Mutating a nanobody against a NifX-family protein

The nanobody covered a patch where a helix of the target lies beside a strand and neighbouring loops, mixing hydrophobic side chains with charged ones. The target was a predicted Fe-Mo cluster-binding protein of the NifX family from Negativicutes, possibly a single domain of it. Nothing was measured experimentally; all structures and binding effects are computational predictions.

Target sequence: MSYKVAISSTDGKVVNQHFGHTEKFLIVQVDEKKEYRFLEDRSIESPCNAGGHDEWALEKAVLAVSDCRYVLCAQIGGGAGRVLEIHGIQAITIRDFIENAMKKIIAYDAKQNKLKVKAEPVL

Starting nanobody: QVQLQESGGGLVQAGGSLRLSCAASGSISSSDFMGWYRQAPGKQREFVAISYRDKTSYAGSVKGRFTISRDNAKNTVYLQMNSLEPEDTAVYYCNVEQDGTQYWGQGTQVTVSA

Folding the sequences together gives this model.
């Protein structure tokens, strides 16, 4: 099945934003052939501009990526990472060109599926 | 510009129910955040519920008692409040965030008597 990846980027070229400073997520869809395409941008008010203490700010960011399997960002705080994990979303910290990061995520996801399928006793 | 008008507040006994409405002027899409905050006297404003696309989220104190819903055709968001408690007494504010800009209603008073 296809899945979505949210990317914290200022320029659409590099994964370069802290999750908590992101004002726009780029949403990429990975298809069954392990090819990806840009789907859309999703804009939010930056959690830092909301005073850094607005619990709505984190919740809005989580909702904005709630249909994604992965979030790629340059950095993420432990609290935000924990909230994403509770919602079944895996945060991946990576600083790379988006093209390279997507190749890595696609390979990573394929390994996770094989591990689930091969969970049978040898003996 | 988005303008918001809340309605449906009032006085209700504990255990009762109220339904708040917020009508928005202007273009609202499912990709806009719509939600509810509240502020009790002497307390900071706190979030209550938020809707984004087909997803909702609630403050822990209201989860299971309050339900947010929206009718995009009417540009309206609702808050169904059941099993109301005196601690739910507050001014309730509608909020819309569109393209990173927040818009607020003027608020509607909800008072829950023991």
């Amino acid at each position: 099945m296809s899945y979505k990846v949210a990317i914290s980027s200022t320029d659409g070229k590099v994964v370069n934003q802290h999750f908590g400073h992101t004002e726009k997520f780029l949403i990429v869809q990975v298809d069954e052939k392990k090819e990806y395409r840009f789907l859309e941008d999703r804009s939010i008010e930056s959690p830092c501009n909301a005073g850094g203490h607005d619990e709505w700010a984190l919740e809005k960011a989580v909702l904005a990526v709630s249909d994604c399997r992965y979030v790629l960002c340059a950095q993420i705080g432990g609290g935000a990472g924990r909230v994403l994990e509770i919602h079944g979303i895996q945060a991946i910290t990576i600083r790379d060109f988006i093209e390279n990061a997507m190749k890595k995520i696609i390979a990573y996801d394929a390994k996770q599926n094989k591990l689930k399928v091969k969970a049978e006793p040898v003996l | 510009q988005v303008q918001l008008q809340e309605s449906g507040g009032g006085l209700v006994q504990a255990g009762g129910s109220l339904r708040l409405s917020c009508a928005a002027s202007g273009s609202i899409s499912s990709s806009d955040f719509m939600g509810w905050y509240r502020q009790a006297p002497g307390k900071q404003r706190e979030f209550v519920a938020i809707s984004y696309r087909d997803k909702t989220s609630y403050a822990g104190s209201v989860k299971g008692r309050f339900t947010i819903s929206r009718d995009n055709a009417k540009n309206t968001v609702y808050l169904q409040m059941n099993s109301l408690e005196p601690e739910d007494t507050a001014v309730y504010y509608c909020n819309v965030e569109q393209d990173g800009t927040q818009y607020w209603g003027q608020g509607t008073q909800v008072t829950v008597s023991a």

Numbering runs sequentially along each chain rather than by an antibody scheme. Every mutation was in the nanobody and was made on the current lead, initially the starting design.

1. The first trial combined F33Y, R53L, T56D and S57K. F33 had rested against target I44, K60 and L63, R53 formed a salt bridge with target E40, T56 grazed target L63, and S57 hydrogen-bonded to target E59. The variant ranked far lower, with no reliable binding mode. Losing the salt bridge or adding a hydroxyl beside hydrophobic residues may have contributed.

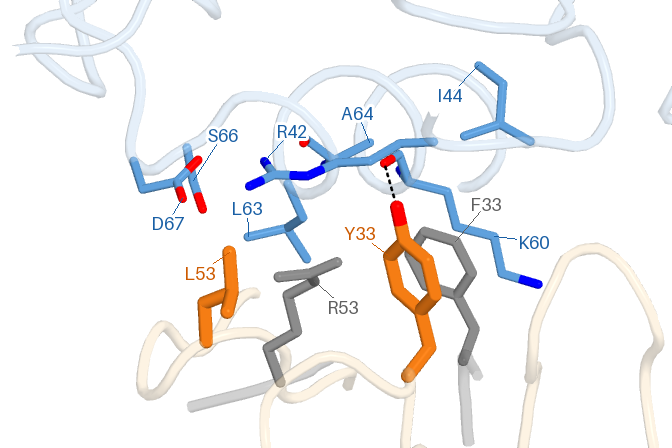
F33Y and R53L near target R42, I44, K60 and L63, with old side chains gray, new ones orange and target residues blue. In every panel, a dashed line is a polar contact in that particular model; the text counts only contacts that most of the models share.

2. Y58L, E97D, D99G and G100R came next. E97 had paired with target K60 and hydrogen-bonded to the target E45 backbone, G100 brushed target I44 and E45, and Y58 and D99 had no consistent partner. The variant ranked higher and became the current lead. D97 kept the salt bridge but lost the hydrogen bond, L58 grazed target W56, G99 grazed target S43 to E45, and R100 found no steady partner. Removing D99's negative charge near target E45 may have helped, though no mutation was isolated.

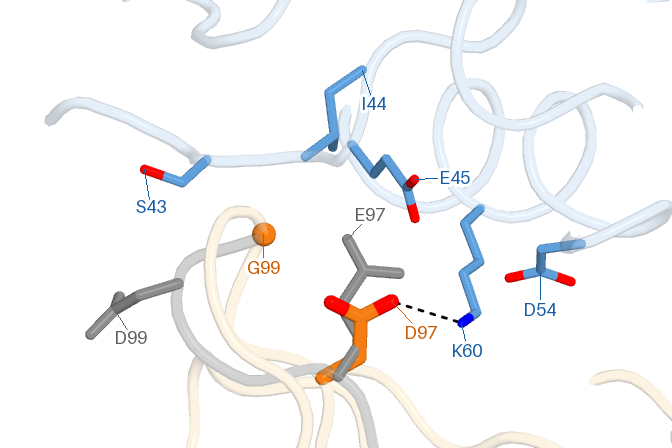
E97D and D99G beside target S43, I44, E45 and K60.

3. R100G removed a CDR3 arginine that had no lasting target contact. The ranking was essentially unchanged, and the current lead kept R100. The glycine only brushed target E45, suggesting that the arginine had contributed little.

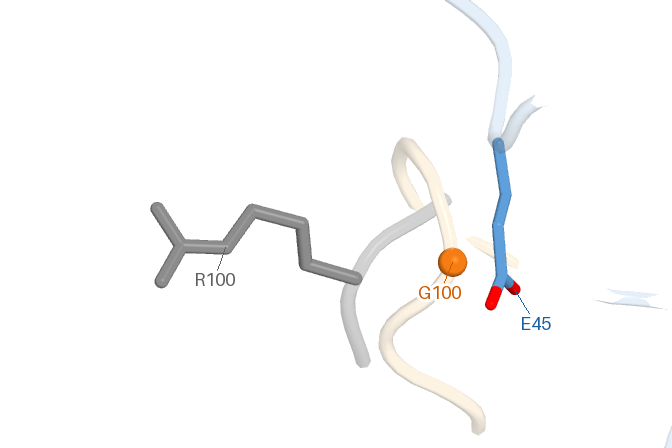
R100G beside target E45.

4. Y52R, K55R and Q98R introduced arginines where Y52 had lain against target L63 and A64, K55 grazed target L63 and S66, and Q98 grazed target S43. They were predicted to impair binding severely, and no dependable pose emerged. A charged group probably suited the hydrophobic L63 and A64 surface poorly.

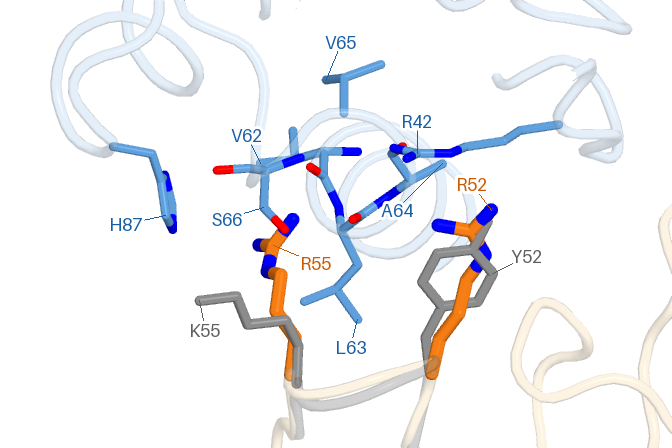
Y52R and K55R near target R42, L63, A64 and S66.

5. This trial joined I50V, D97E and R100G. I50 had pressed against target K60, D97 paired with the same lysine, and R100 lacked a partner. The combination was predicted to improve binding and became the current lead. V50 lightly touched target W56 and L63, while E97 kept the salt bridge and regained the hydrogen bond to the target E45 backbone, plausibly through its longer reach. In the nanobody framework, Y37 traded a hydrogen bond to target K60 for one to D54, and F47 engaged target E55.

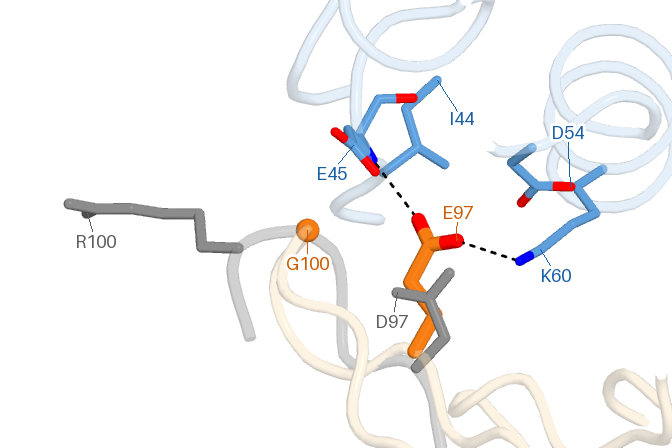
D97E and R100G near target I44, E45, D54 and K60.

6. R53D, K55W and G100Y altered the partner of target E40, a lysine grazing target L63 and S66, and a glycine skimming target S43 to E45. The design ranked far lower and could not be placed reliably. Aspartate may have been repelled by target E40, and the new rings may have lacked room.

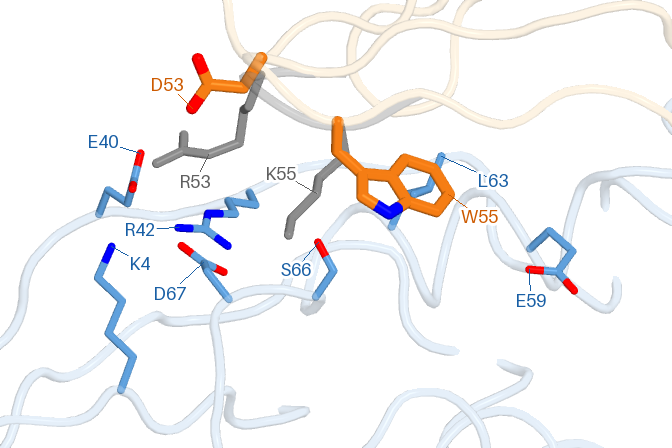
K55W and R53D near target E40, R42, L63 and S66.

7. R53L, S57D, N95D and Q102Y were tried together. R53 had paired with target E40, S57 brushed target W56 and L63, N95 brushed target K60, and Q102 hydrogen-bonded to target E45 and D54. Predicted binding was greatly impaired, with no settled pose. Losing polar partners while adding acids near an acid-rich surface was a possible cause.

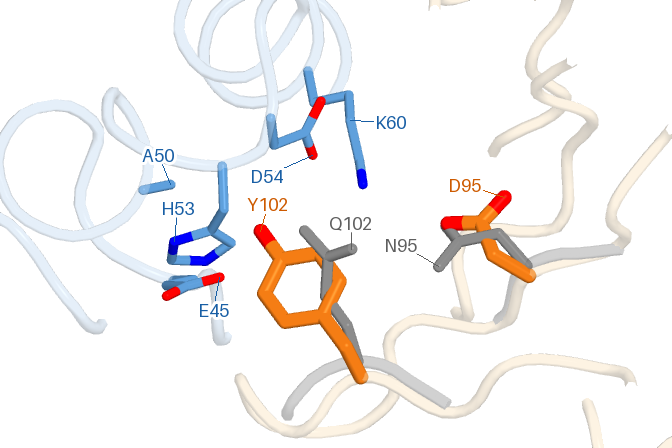
Q102Y and N95D near target E45, D54 and K60.

8. The mutations were F33I, R53K, L58P and E97R. F33 had covered target I44, K60 and L63, R53 and E97 paired with target E40 and K60 respectively, and L58 had no steady contact. The variant ranked far lower and yielded no trustworthy complex. Arginine at 97 would face a like charge in target K60, although proline could also have distorted the nanobody backbone.

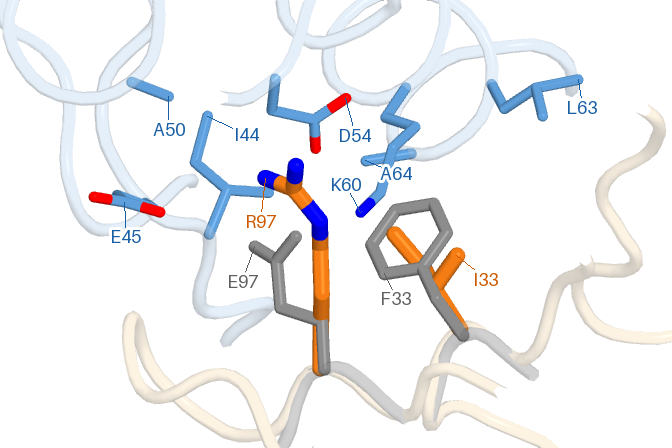
E97R and F33I near target I44, E45, K60 and L63.

9. V50M, R53E, N95K and G100N replaced the partner of target E40 and residues with only light contacts: V50 with target W56 and L63, N95 with target K60, and G100 with target S43 to E45. This design ranked lower, and its pose shifted. M50 nestled against target W56, E59, K60 and L63, and K95 against target W56, but E53 and N100 had no steady partners. The added packing apparently failed to offset the lost salt bridge and the loosening of Y52 from target L63 and A64 and of F33 from target I44.

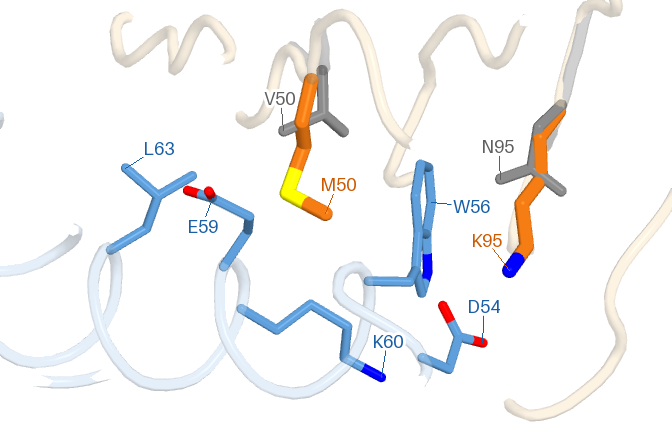
V50M and N95K among target W56, E59, K60 and L63.

10. S57Q lengthened a CDR2 serine that only grazed target W56 and L63. It was predicted to improve binding and was carried into the current lead. Glutamine hydrogen-bonded to target W56 and lay against L63, probably because it could span a gap that serine left open.

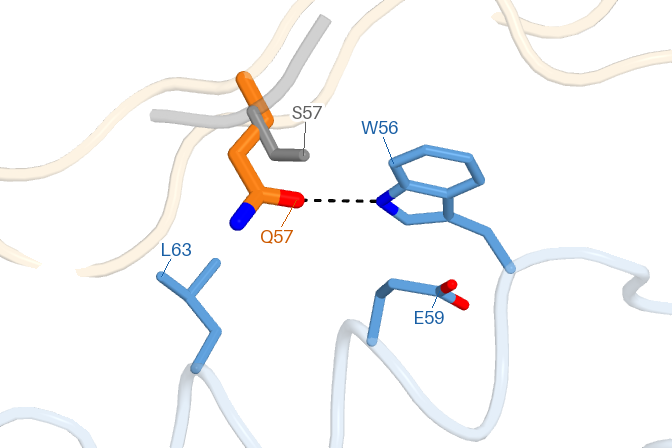
S57Q beside target W56, E59 and L63.

11. K55R, E97D and G100R followed. K55 now rested on target L63 and S66, E97 held target K60 and the E45 backbone, and G100 skimmed target S43 to E45. The variant ranked far lower, without a credible pose. D97 and R100 had been tolerated in trial 2, which cast suspicion on K55R, although the surrounding sequence had since changed.

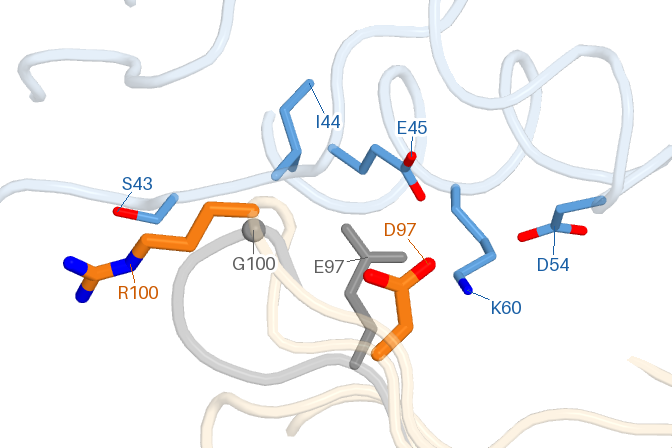
E97D and G100R near target S43, E45, D54 and K60.

12. Y52N alone replaced the ring lying on target L63 and A64. The mutation was predicted to impair binding sharply, leaving no well-defined complex. A small polar amide presumably could not cover this hydrophobic part of the helix.

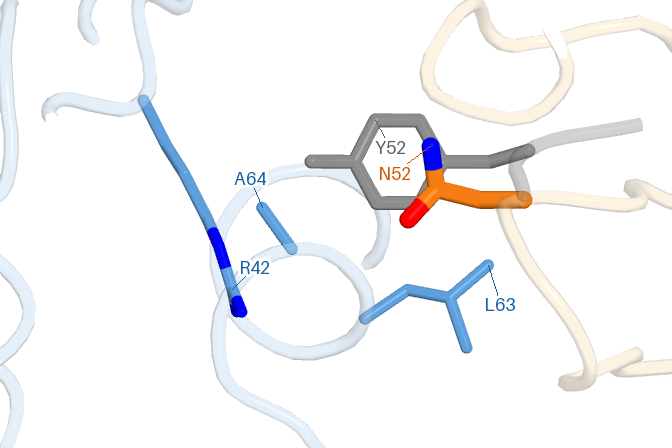
Y52N near target R42, L63 and A64.

13. F33L, G99S and G100P changed the ring over target I44, K60 and L63, along with glycines that both brushed target S43. The design ranked far lower, and its placement was uncertain. Leucine may have filled the space less well, or the loop may have needed glycine's flexibility.

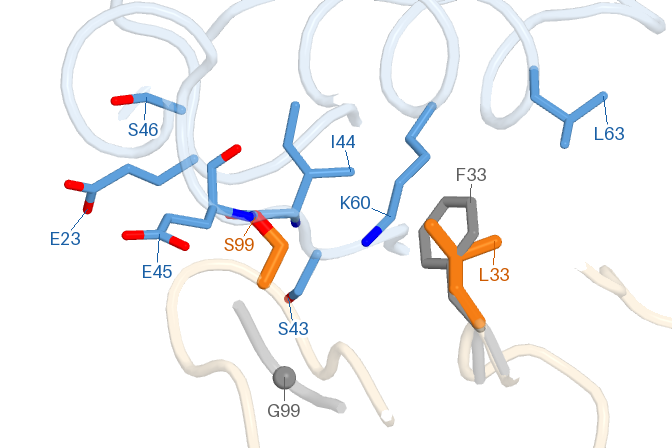
F33L and G99S near target S43, I44, K60 and L63.

14. F33L, Y52N and G99V replaced both rings that met target L63 and a glycine grazing target S43. The result ranked far lower, and the nanobody was modelled elsewhere on the target. L33 and N52 met target Q112 and L115, while V99 lay against target I92, K104, I105 and Y108. The move suggested that the original site had lost its anchors.

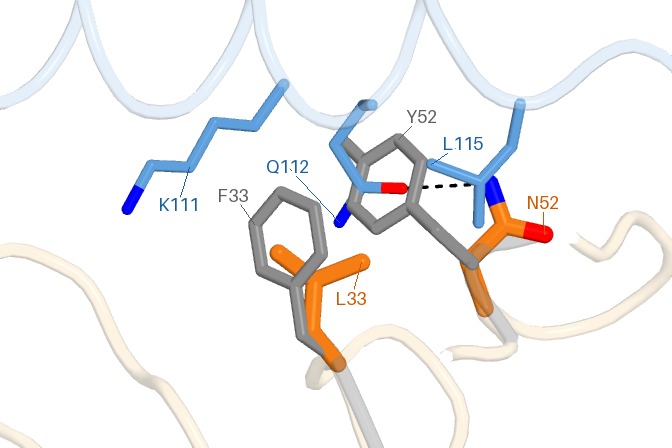
F33L and Y52N near target K111, Q112 and L115.

15. V50I, K55R and Q57S were combined. V50 had brushed target W56 and L63, K55 rested on target L63 and S66, and Q57 hydrogen-bonded to target W56. The combination was predicted to impair binding substantially. I50 met target K60, R55 hydrogen-bonded to target S66, and S57 to target E59, while nanobody F47 lost its hold on target E55. The new bonds apparently did not make up for the lost contacts with target E55, W56 and L63.

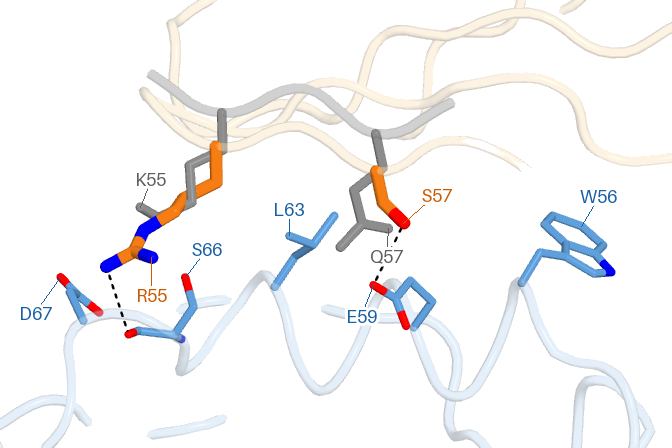
Q57S and K55R near target W56, E59, L63 and S66.

16. V50Y, Y52L and G100K altered a valine near target W56 and L63, the ring on target L63 and A64, and a glycine skimming target S43 to E45. The variant ranked far lower and had no convincing pose. Tyrosine may have crowded position 50, while leucine offered less surface at 52.

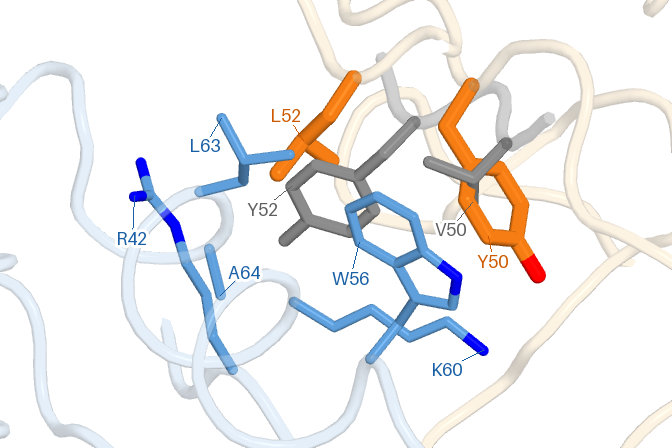
Y52L and V50Y near target W56, K60, L63 and A64.

17. Y52F, R53L and G100F were made together. Y52 had covered target L63 and A64, R53 paired with target E40 and lay along R42, and G100 skimmed target S43 to E45. Predicted binding was severely impaired, and the pose was unresolved. Because phenylalanine preserved the ring at 52, the lost salt bridge or the bulk at 100 seemed likelier causes, though the tyrosine hydroxyl may also have mattered.

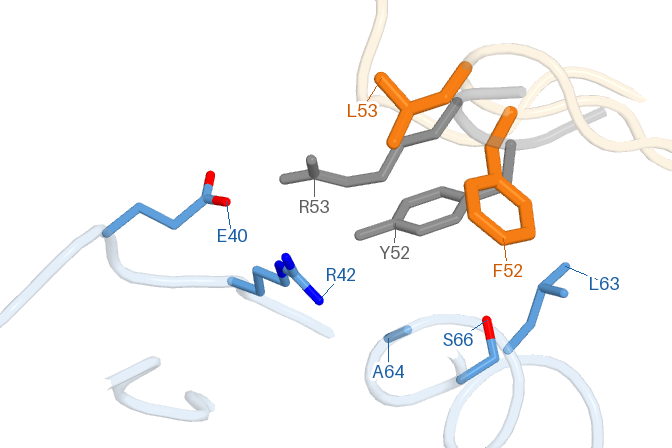
Y52F and R53L near target E40, R42, L63 and A64.

The best design came from trial 10 and differed from the start by I50V, S57Q, Y58L and D99G. It ranked far higher than the starting nanobody and had a confidently predicted interface.

Final nanobody: QVQLQESGGGLVQAGGSLRLSCAASGSISSSDFMGWYRQAPGKQREFVAVSYRDKTQLAGSVKGRFTISRDNAKNTVYLQMNSLEPEDTAVYYCNVEQGGTQYWGQGTQVTVSA

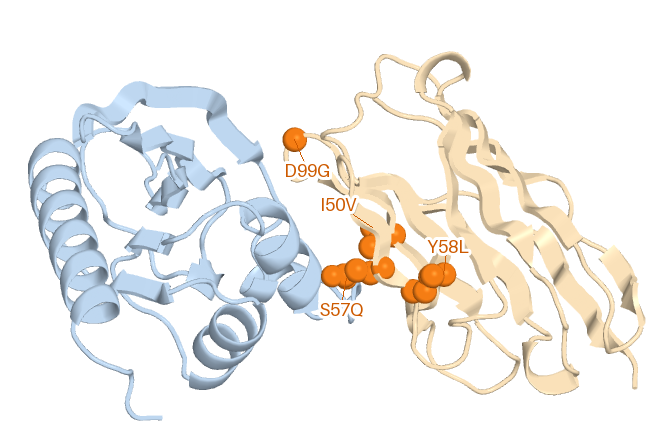
The whole final complex, with the target pale blue, the nanobody pale orange and side chains differing from the start shown as orange spheres.

The predictions favored aromatic cover for the hydrophobic patch around target L63, supplied by nanobody F33 and Y52, with glutamine at 57 reaching target W56. Single mutations supported the choices at 52 and 57; the evidence for other interface residues came from combinations and contacts. Around this core, the favored arrangement placed arginine at 53 against target E40, glutamate at 97 against target K60 and the E45 backbone, and lysine at 55 along target L63 and S66. Nanobody Q102 and framework residues Y37, R45 and F47 added hydrogen bonds to the target loop residues E45 and H53 to E55.

Small residues at 50 and 99 accompanied the gains, while glycine and arginine ranked alike at 100. The predictions argued against a small polar residue at 52 and, less directly, against replacing F33 or R53, putting arginine at 55, or reversing the charge at 97.